# A nanobody against a Dabb family protein

The target is a Dabb family protein from Betaproteobacteria.

Target sequence: MAIKHIVLVKFNGEASEGKIAELSKAFAELQFKIKGITAFEAGVNESPEGLNRGLTHAFVMSFVDGAARDAYLPHEQHQAFVSNLKPYLDDVLVVDYSL

Starting nanobody, numbered sequentially along the chain: QVQLQESGGGLVEAGGSLRLSCLGSGLWSSLLRLGWFRQAPGKEREFVASIDRSDGSTNYADSVKGRFTISRDNAKNTVYLQMSSLKPEDTAVYYCAGFDDRYRMVWGQGTQVTVSS

A model of the two together, with the target as the first chain:
Amino acid sequence: MAIKHIVLVKFNGEASEGKIAELSKAFAELQFKIKGITAFEAGVNESPEGLNRGLTHAFVMSFVDGAARDAYLPHEQHQAFVSNLKPYLDDVLVVDYSL
Amino acid sequence: QVQLQESGGGLVEAGGSLRLSCLGSGLWSSLLRLGWFRQAPGKEREFVASIDRSDGSTNYADSVKGRFTISRDNAKNTVYLQMSSLKPEDTAVYYCAGFDDRYRMVWGQGTQVTVSS
Repeated sequence: MAIKHIVLVKFNGEASEGKIAELSKAFAELQFKIKGITAFEAGVNESPEGLNRGLTHAFVMSFVDGAARDAYLPHEQHQAFVSNLKPYLDDVLVVDYSL
Repeated sequence: QVQLQESGGGLVEAGGSLRLSCLGSGLWSSLLRLGWFRQAPGKEREFVASIDRSDGSTNYADSVKGRFTISRDNAKNTVYLQMSSLKPEDTAVYYCAGFDDRYRMVWGQGTQVTVSS
């Protein structure tokens, strides 16, 4: 079963627009470094409803199956990315589901 | 919208060389990174090499380091993979791929490389 891995974040005041673009690109580059990633997309919240709970950016990563997602989480390249991302976050929400 | 088309595949003897080309059409300048993947029969598609369109920085799979060189020519909307010291295990369909400023992957149709022993 394919997996959608949805990461919503609120960046803190240390994250310039340039830094956010850099981090977004580094997130997308995991598609080149880690097996089983089948798609990636990102965007800024534009919903007018005000229901985003302060989370402003969405990152959606797709995996071929649950085993790929499970291998991704402890993967060295993913962990290195997380270490670079975390200092710039005020909040994060993660939702996974099967297709 | 970007389309990628590979060419240059074929039959080559072990130890030989081959150069693959990936021609882009459409919004080439929107691509952030391009690369090559390969898929052998019955195996998962695997990363081979990538290059940043803008600054030219590269990354290689360990299995091809020192044998393969990726390069790009932004004036021709083209990425190249120079393959040398080819081995039978390099036999695969080679796919050009990249992601744009929306971070979505685009894929070529693939080109066959066959390395005979």

Nothing here is measured in a laboratory: every structure and every effect on binding is a computed prediction.

## CDR1 and CDR3 around the target's Phe32

We begin with arginine in place of the nanobody's Gly35, a CDR1 residue that only grazes the target's Phe32. This variant scores far below the starting design, which remains the current lead. No reliable binding pose emerges. Glycine has no side chain, and a long, charged one probably cannot fit so near the target's aromatic ring.

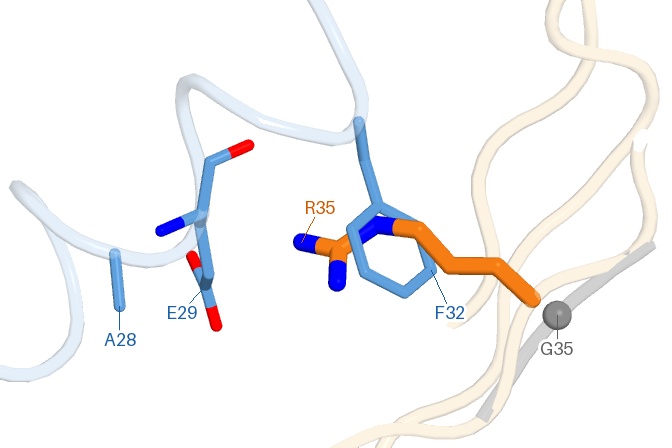
Arginine in place of Gly35, overlaid on the earlier pose near the target's Ala28, Glu29 and Phe32, with the old side chain gray, the new one orange and target residues blue. Here and below, any dashes link polar atoms that lie close in one sampled model; some don't hold up in repeat predictions, and the text doesn't count them.

Next come two mutations in CDR3: leucine in place of Gly98, which brushes the target's Phe32, and leucine in place of Arg104, which brushes its Phe40. The pair underperforms badly in silico and is dropped. The complex cannot be modelled with confidence. Added bulk at 98 or lost charge at 104 could be responsible, and we cannot separate them.

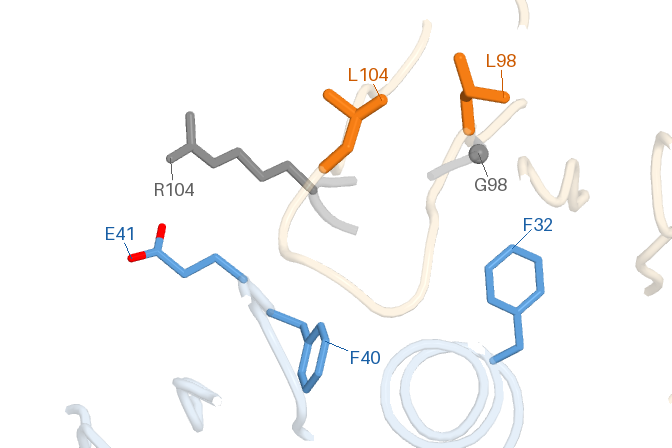
Leucines in place of Gly98 and Arg104, overlaid on the earlier pose with the target's Phe32, Phe40 and Glu41.

Back at the nanobody's Gly35, on the edge of the target's Phe32, we try aspartate. It scores far below the current lead, again without a trustworthy pose. Since positive and negative side chains both fare poorly, the likely problem is limited room, or the cost of burying either charge.

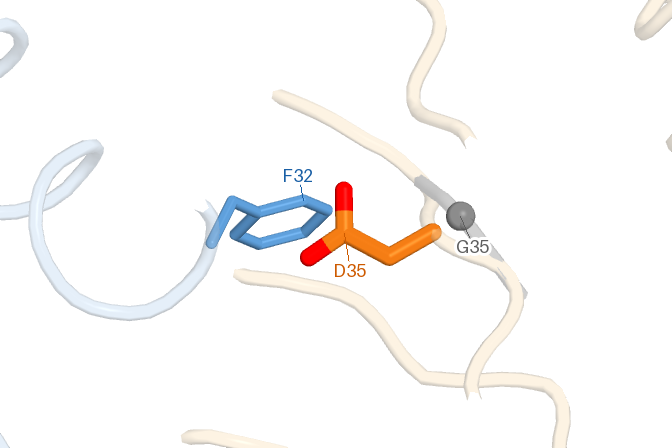
Aspartate in place of Gly35, overlaid on the earlier pose beside the target's Phe32.

Now consider lysine in place of Phe99, a CDR3 residue that lies against Lys25, Ala28, Glu29 and Phe32 on a target helix. The variant underperforms by a wide margin in silico, so phenylalanine stays. No convincing pose is found. Although the target's Glu29 offers an opposite charge, lysine probably pays too much for leaving water to sit against Ala28 and Phe32.

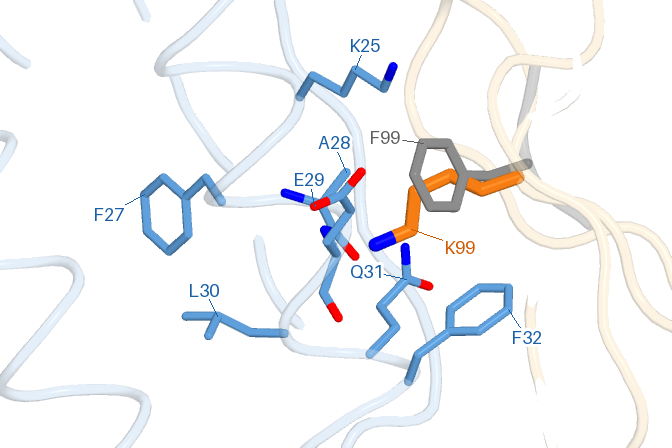
Lysine in place of Phe99, overlaid on the earlier pose along the target's helix from Lys25 to Phe32.

## CDR3 along the helix and strand

Further along the loop, we put lysine in place of Arg102, which makes only glancing contact with the target's Phe40 and Glu41. This variant scores above the starting design and becomes the current lead. Lysine keeps the positive charge and the same faint contacts, so the interface offers no clear explanation.

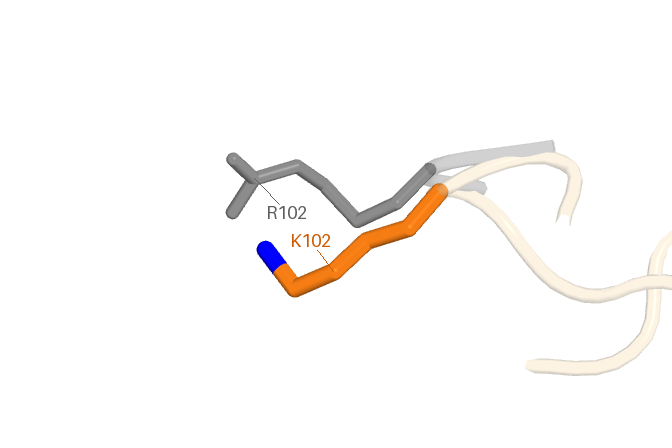
Lysine in place of Arg102, with no target residue close enough to be drawn.

On that background comes methionine in place of Phe99, whose ring rests on the target's Lys25, Ala28, Glu29 and Phe32. In silico it outperforms the current lead by a large margin, and we carry it forward. Met99 still covers Ala28, Glu29 and Phe32, while the nanobody's Tyr103 picks up the contact with Lys25. Methionine is flexible like lysine but nonpolar like phenylalanine, and it plausibly follows the helix surface better than a rigid ring does.

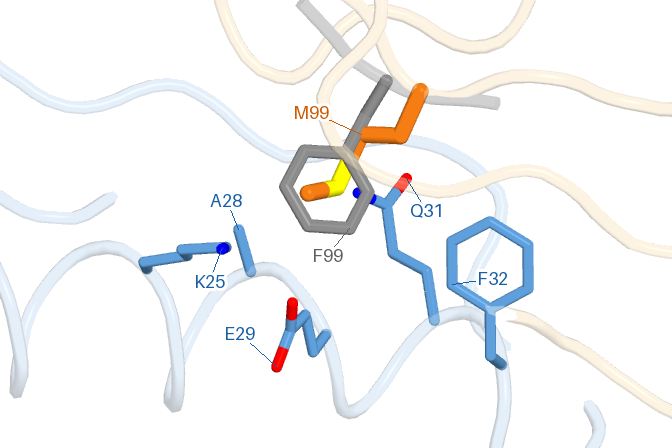
Methionine in place of Phe99, with the target's Lys25, Ala28, Glu29, Gln31 and Phe32.

The next variant has alanine in place of Gly98 and phenylalanine in place of Tyr103. Gly98 now has no consistent target contact, whereas Tyr103 lies against the target's Ser24, Lys25, Ala28, Phe40 and Ala42 and makes a backbone hydrogen bond to Gln31. Together the mutations score above the current lead, and both are kept. Ala98 just reaches the target's Phe32, and Phe103 retains all of tyrosine's contacts, hydrogen bond included. Alanine may steady the loop, or losing the hydroxyl may suit a largely nonpolar patch; neither mutation can claim the credit alone.

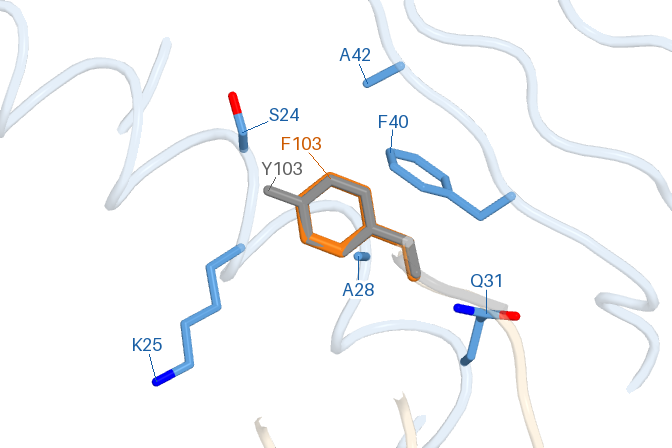
Phenylalanine in place of Tyr103, with the target's Ser24, Lys25, Ala28, Gln31, Phe40 and Ala42.

## The three loops facing the helix

Turning to CDR1, we try tyrosine in place of Leu34, which scarcely meets the target's Phe32. It underperforms in silico and is set aside. Tyr34 makes no closer contact, and the nanobody's Met99 loses its packing against the target's Glu29. The larger ring may disturb how neighbouring loops sit.

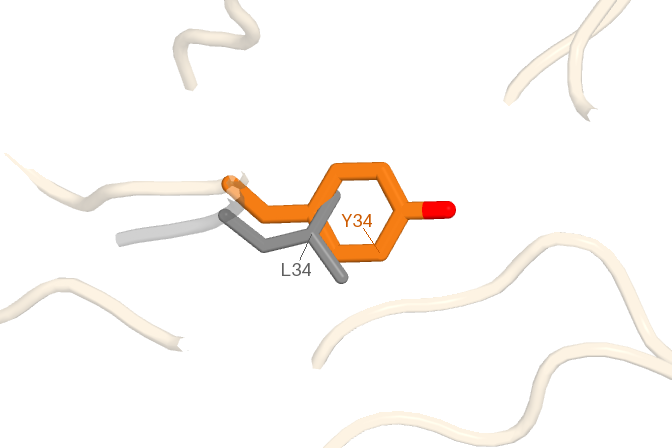
Tyrosine in place of Leu34, with no target residue near enough to show.

What about proline in place of the nanobody's Met99, which spans the target's Ala28, Glu29 and Phe32? The result is far below the current lead. Pro99 holds on to Phe32 alone, and the backbone hydrogen bond from the nanobody's Phe103 to the target's Gln31 disappears. Proline is nonpolar, but it is short and constrains the backbone, so it probably both uncovers the helix and reshapes CDR3.

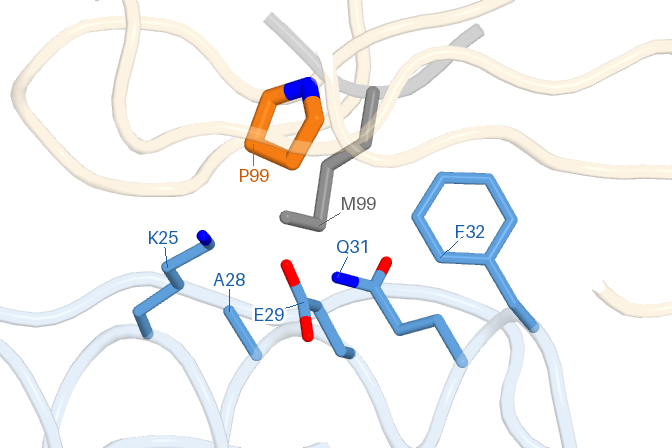
Proline in place of Met99, with the target's Lys25, Ala28, Glu29, Gln31 and Phe32.

In CDR2, we put threonine in place of Ser50, which sits against the target's Phe32. This variant scores below the current lead, so serine stays. Threonine touches the same ring, and the contacts do not account for the drop. Perhaps even an extra methyl group crowds this spot.

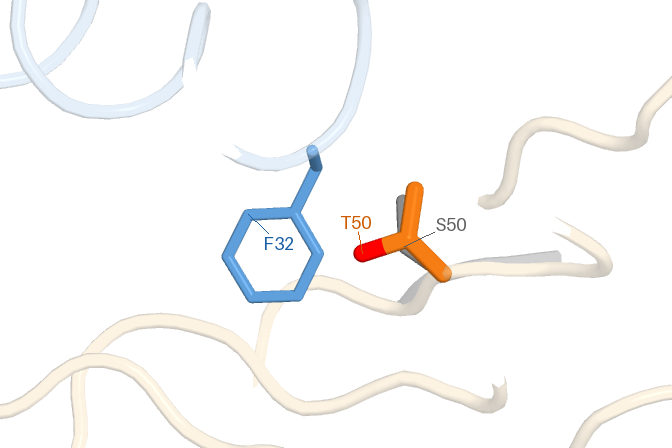
Threonine in place of Ser50, beside the target's Phe32.

The nanobody's Leu32, in CDR1, leans on the target's Lys25, and here we try isoleucine. The current lead outperforms it in silico. Ile32 still meets Lys25, so no lost contact explains the result. Branching closer to the backbone may simply fit the loop less well.

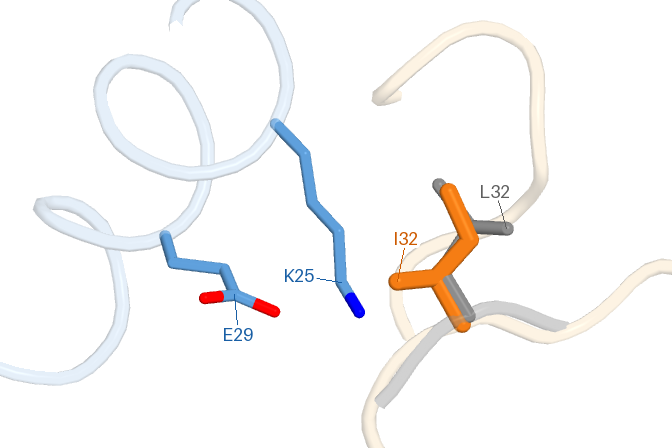
Isoleucine in place of Leu32, with the target's Lys25 and Glu29.

We also try phenylalanine in place of that same Leu32, opposite the target's Lys25. It too scores below the current lead. The contact with Lys25 persists, but the larger ring finds no new partner. With isoleucine also falling short, leucine's particular shape seems to matter beyond its nonpolar character.

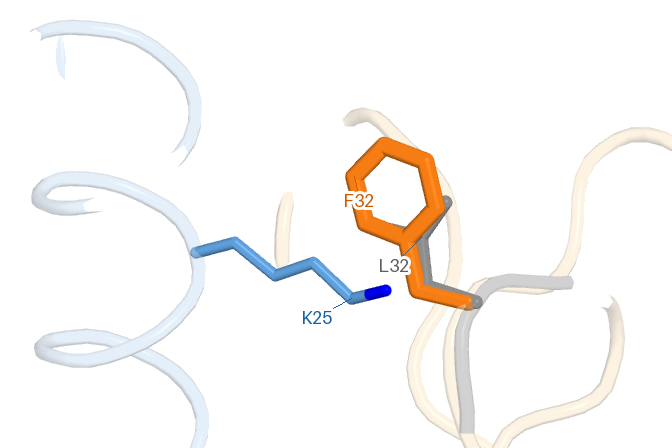
Phenylalanine in place of the nanobody's Leu32, beside the target's Lys25.

Now we combine methionine in place of Leu34 with isoleucine in place of Phe103. Leu34 only skims the target's Phe32, while Phe103 covers its Ser24, Lys25, Ala28, Phe40 and Ala42 and hydrogen-bonds through the backbone to Gln31. The variant underperforms heavily in silico, and neither mutation is kept.

Met34 remains peripheral, but Ile103 holds only Lys25 and Phe40 and loses the hydrogen bond. The salt bridge from the nanobody's Arg33 to the target's Glu29 also goes, and its framework Glu44 now meets the target's Val64, suggesting a shifted pose. Losing the ring is a plausible cause, though methionine may contribute.

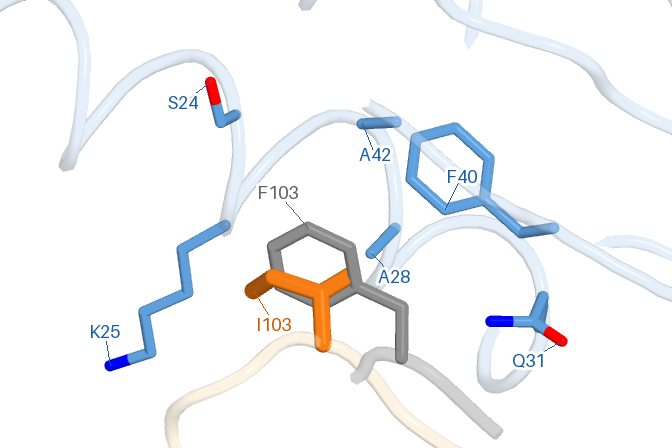
Isoleucine in place of Phe103, with the target's Ser24, Lys25, Ala28, Gln31, Phe40 and Ala42.

Next is lysine in place of the nanobody's Leu34, at the fringe of the target's Phe32. It scores below the current lead. The faint contact is unchanged and explains little. Taken with tyrosine, this suggests that leucine serves the nanobody's own packing more than the interface.

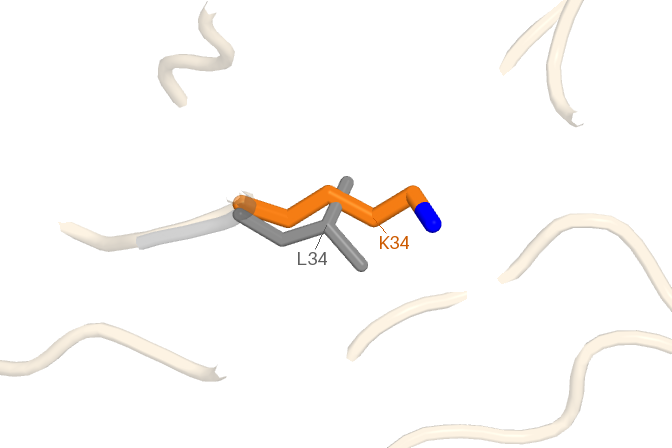
Lysine in place of Leu34, with no target residue within drawing range.

Returning to CDR2, we try methionine in place of Ser50, against the target's Phe32. In silico, it underperforms the current lead by a long way. Met50 still touches the ring, but the nanobody's Leu32 comes off the target's Lys25. The nanobody's Arg33 stops packing against Glu29 and approaches the like-charged Lys25, while its Glu44 reaches the target's Lys35. The longer side chain appears to push the partners out of register, consistent with threonine's smaller penalty.

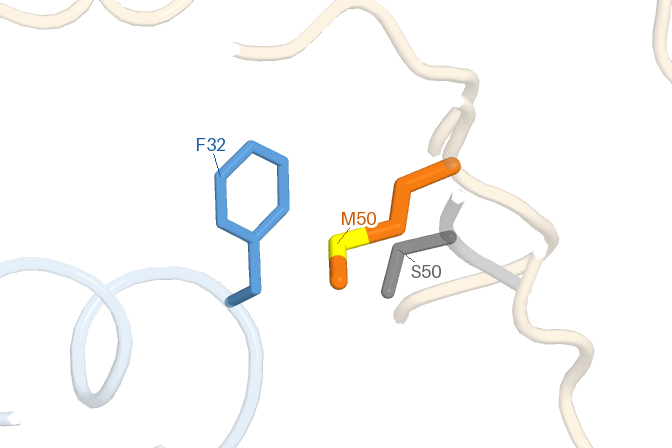
Methionine in place of Ser50, beside the target's Phe32.

## The flanks of the helix site

Late in CDR3, Met105 rests on the target's Gln31 and Phe32, and we put leucine in its place. The variant scores below the current lead. Leu105 keeps both contacts, but the nanobody's Met99 slips off the target's Glu29. A branched side chain may nudge the loop where an unbranched one can adapt.

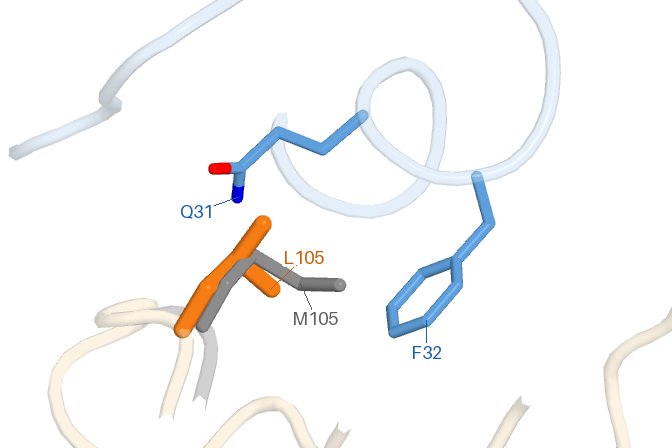
Leucine in place of Met105, with the target's Gln31 and Phe32.

On the other flank, we try aspartate in place of the nanobody's Leu32, which lies along the target's Lys25. This one scores far below the current lead. Asp32 touches Lys25 but forms no salt bridge with it. The position probably favors nonpolar contact with lysine's hydrocarbon stem, which would explain why isoleucine and phenylalanine cost less.

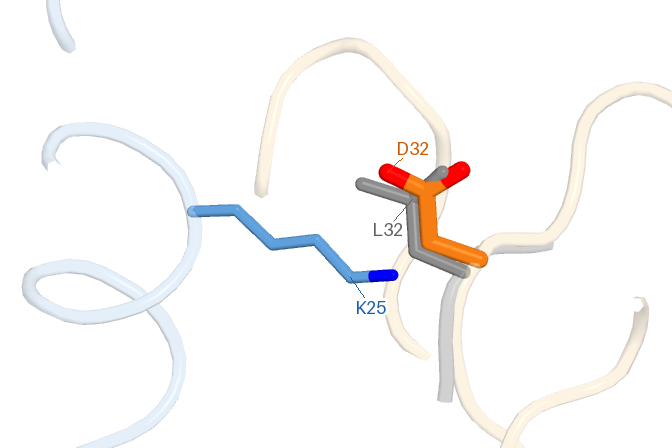
Aspartate in place of Leu32, beside the target's Lys25.

Then comes glycine in place of Asp52, a CDR2 residue that forms a salt bridge with the target's Lys25 but also sits near the like-charged Glu29. The variant underperforms sharply in silico, so aspartate stays. Gly52 has no lasting contact with the target. The salt bridge seems to be worth more than relief from the repulsion, although glycine may also loosen the loop.

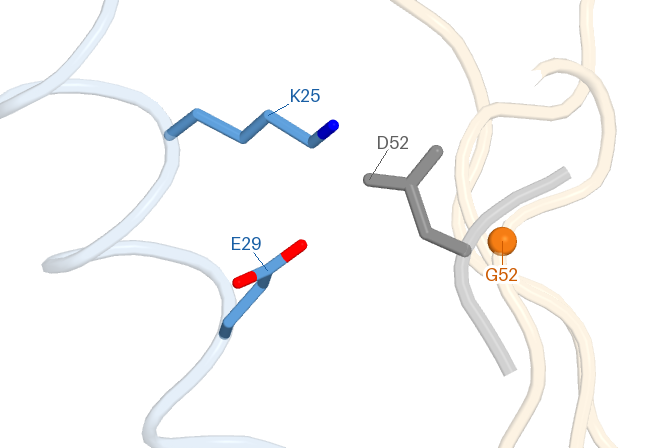
Glycine in place of Asp52, with the target's Lys25 and Glu29.

We return to the nanobody's Met105, packed against the target's Gln31 and Phe32, and try serine. It scores far below the current lead. Ser105 loses Phe32 and only grazes the target's Gln31, Thr38, Ala39 and Phe40. A small polar side chain probably leaves bare the surface that methionine, and less successfully leucine, can cover.

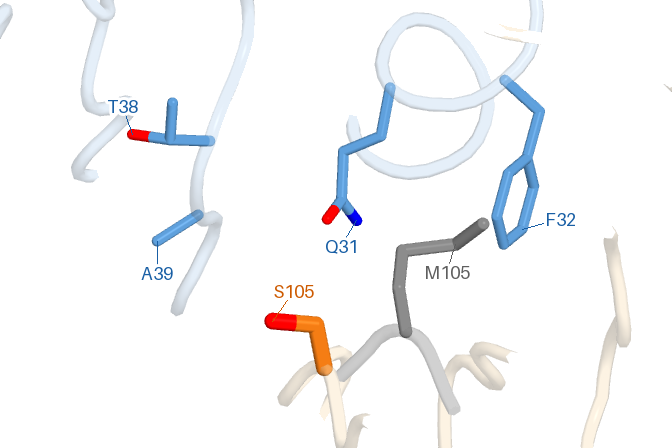
Serine in place of Met105, with the target's Gln31, Phe32, Thr38 and Ala39.

## What this target asks of a binder

The best design overall carries alanine in place of Gly98, methionine in place of Phe99, lysine in place of Arg102 and phenylalanine in place of Tyr103, all in CDR3. It scores far above the starting nanobody, and its interface is predicted with confidence.

Final sequence: QVQLQESGGGLVEAGGSLRLSCLGSGLWSSLLRLGWFRQAPGKEREFVASIDRSDGSTNYADSVKGRFTISRDNAKNTVYLQMSSLKPEDTAVYYCAAMDDKFRMVWGQGTQVTVSS

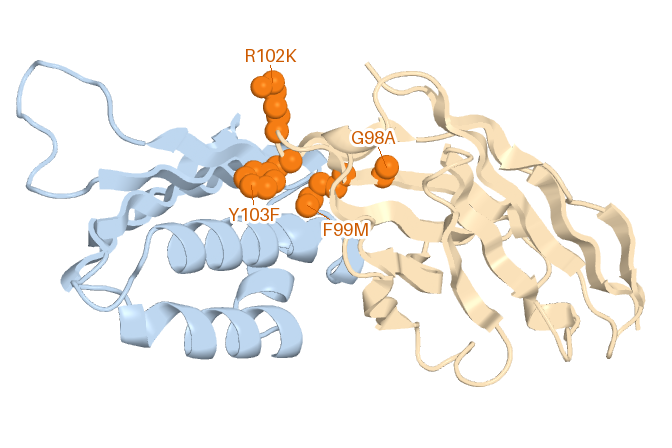
The whole final complex, with the target pale blue, the nanobody pale orange and side chains that differ from the start as orange spheres.

The predictions favor a binder that closely surrounds the target's Phe32, here with Arg33, framework Phe37 and Phe47, Ser50, Met99 and Met105. At binder positions 99 and 105 they favor long, flexible, nonpolar methionine, while glycine at 35 and serine at 50 appear to leave necessary room. An aromatic ring at 103 bridges the target's helix and its strand residues Phe40 and Ala42, with a backbone hydrogen bond to Gln31.

The target's charged helix residues are best met, in these models, by opposite charges: the binder's Asp52 for Lys25 and its Arg33 for Glu29, with its Leu32 lying alongside Lys25. Leucine is also preferred at binder position 34, and lysine over arginine at 102.

On the binder, the predictions argue against charge at 32, 34, 35 or 99, extra bulk at 50, proline at 99, a small polar residue at 105, and giving up the salt bridge at 52.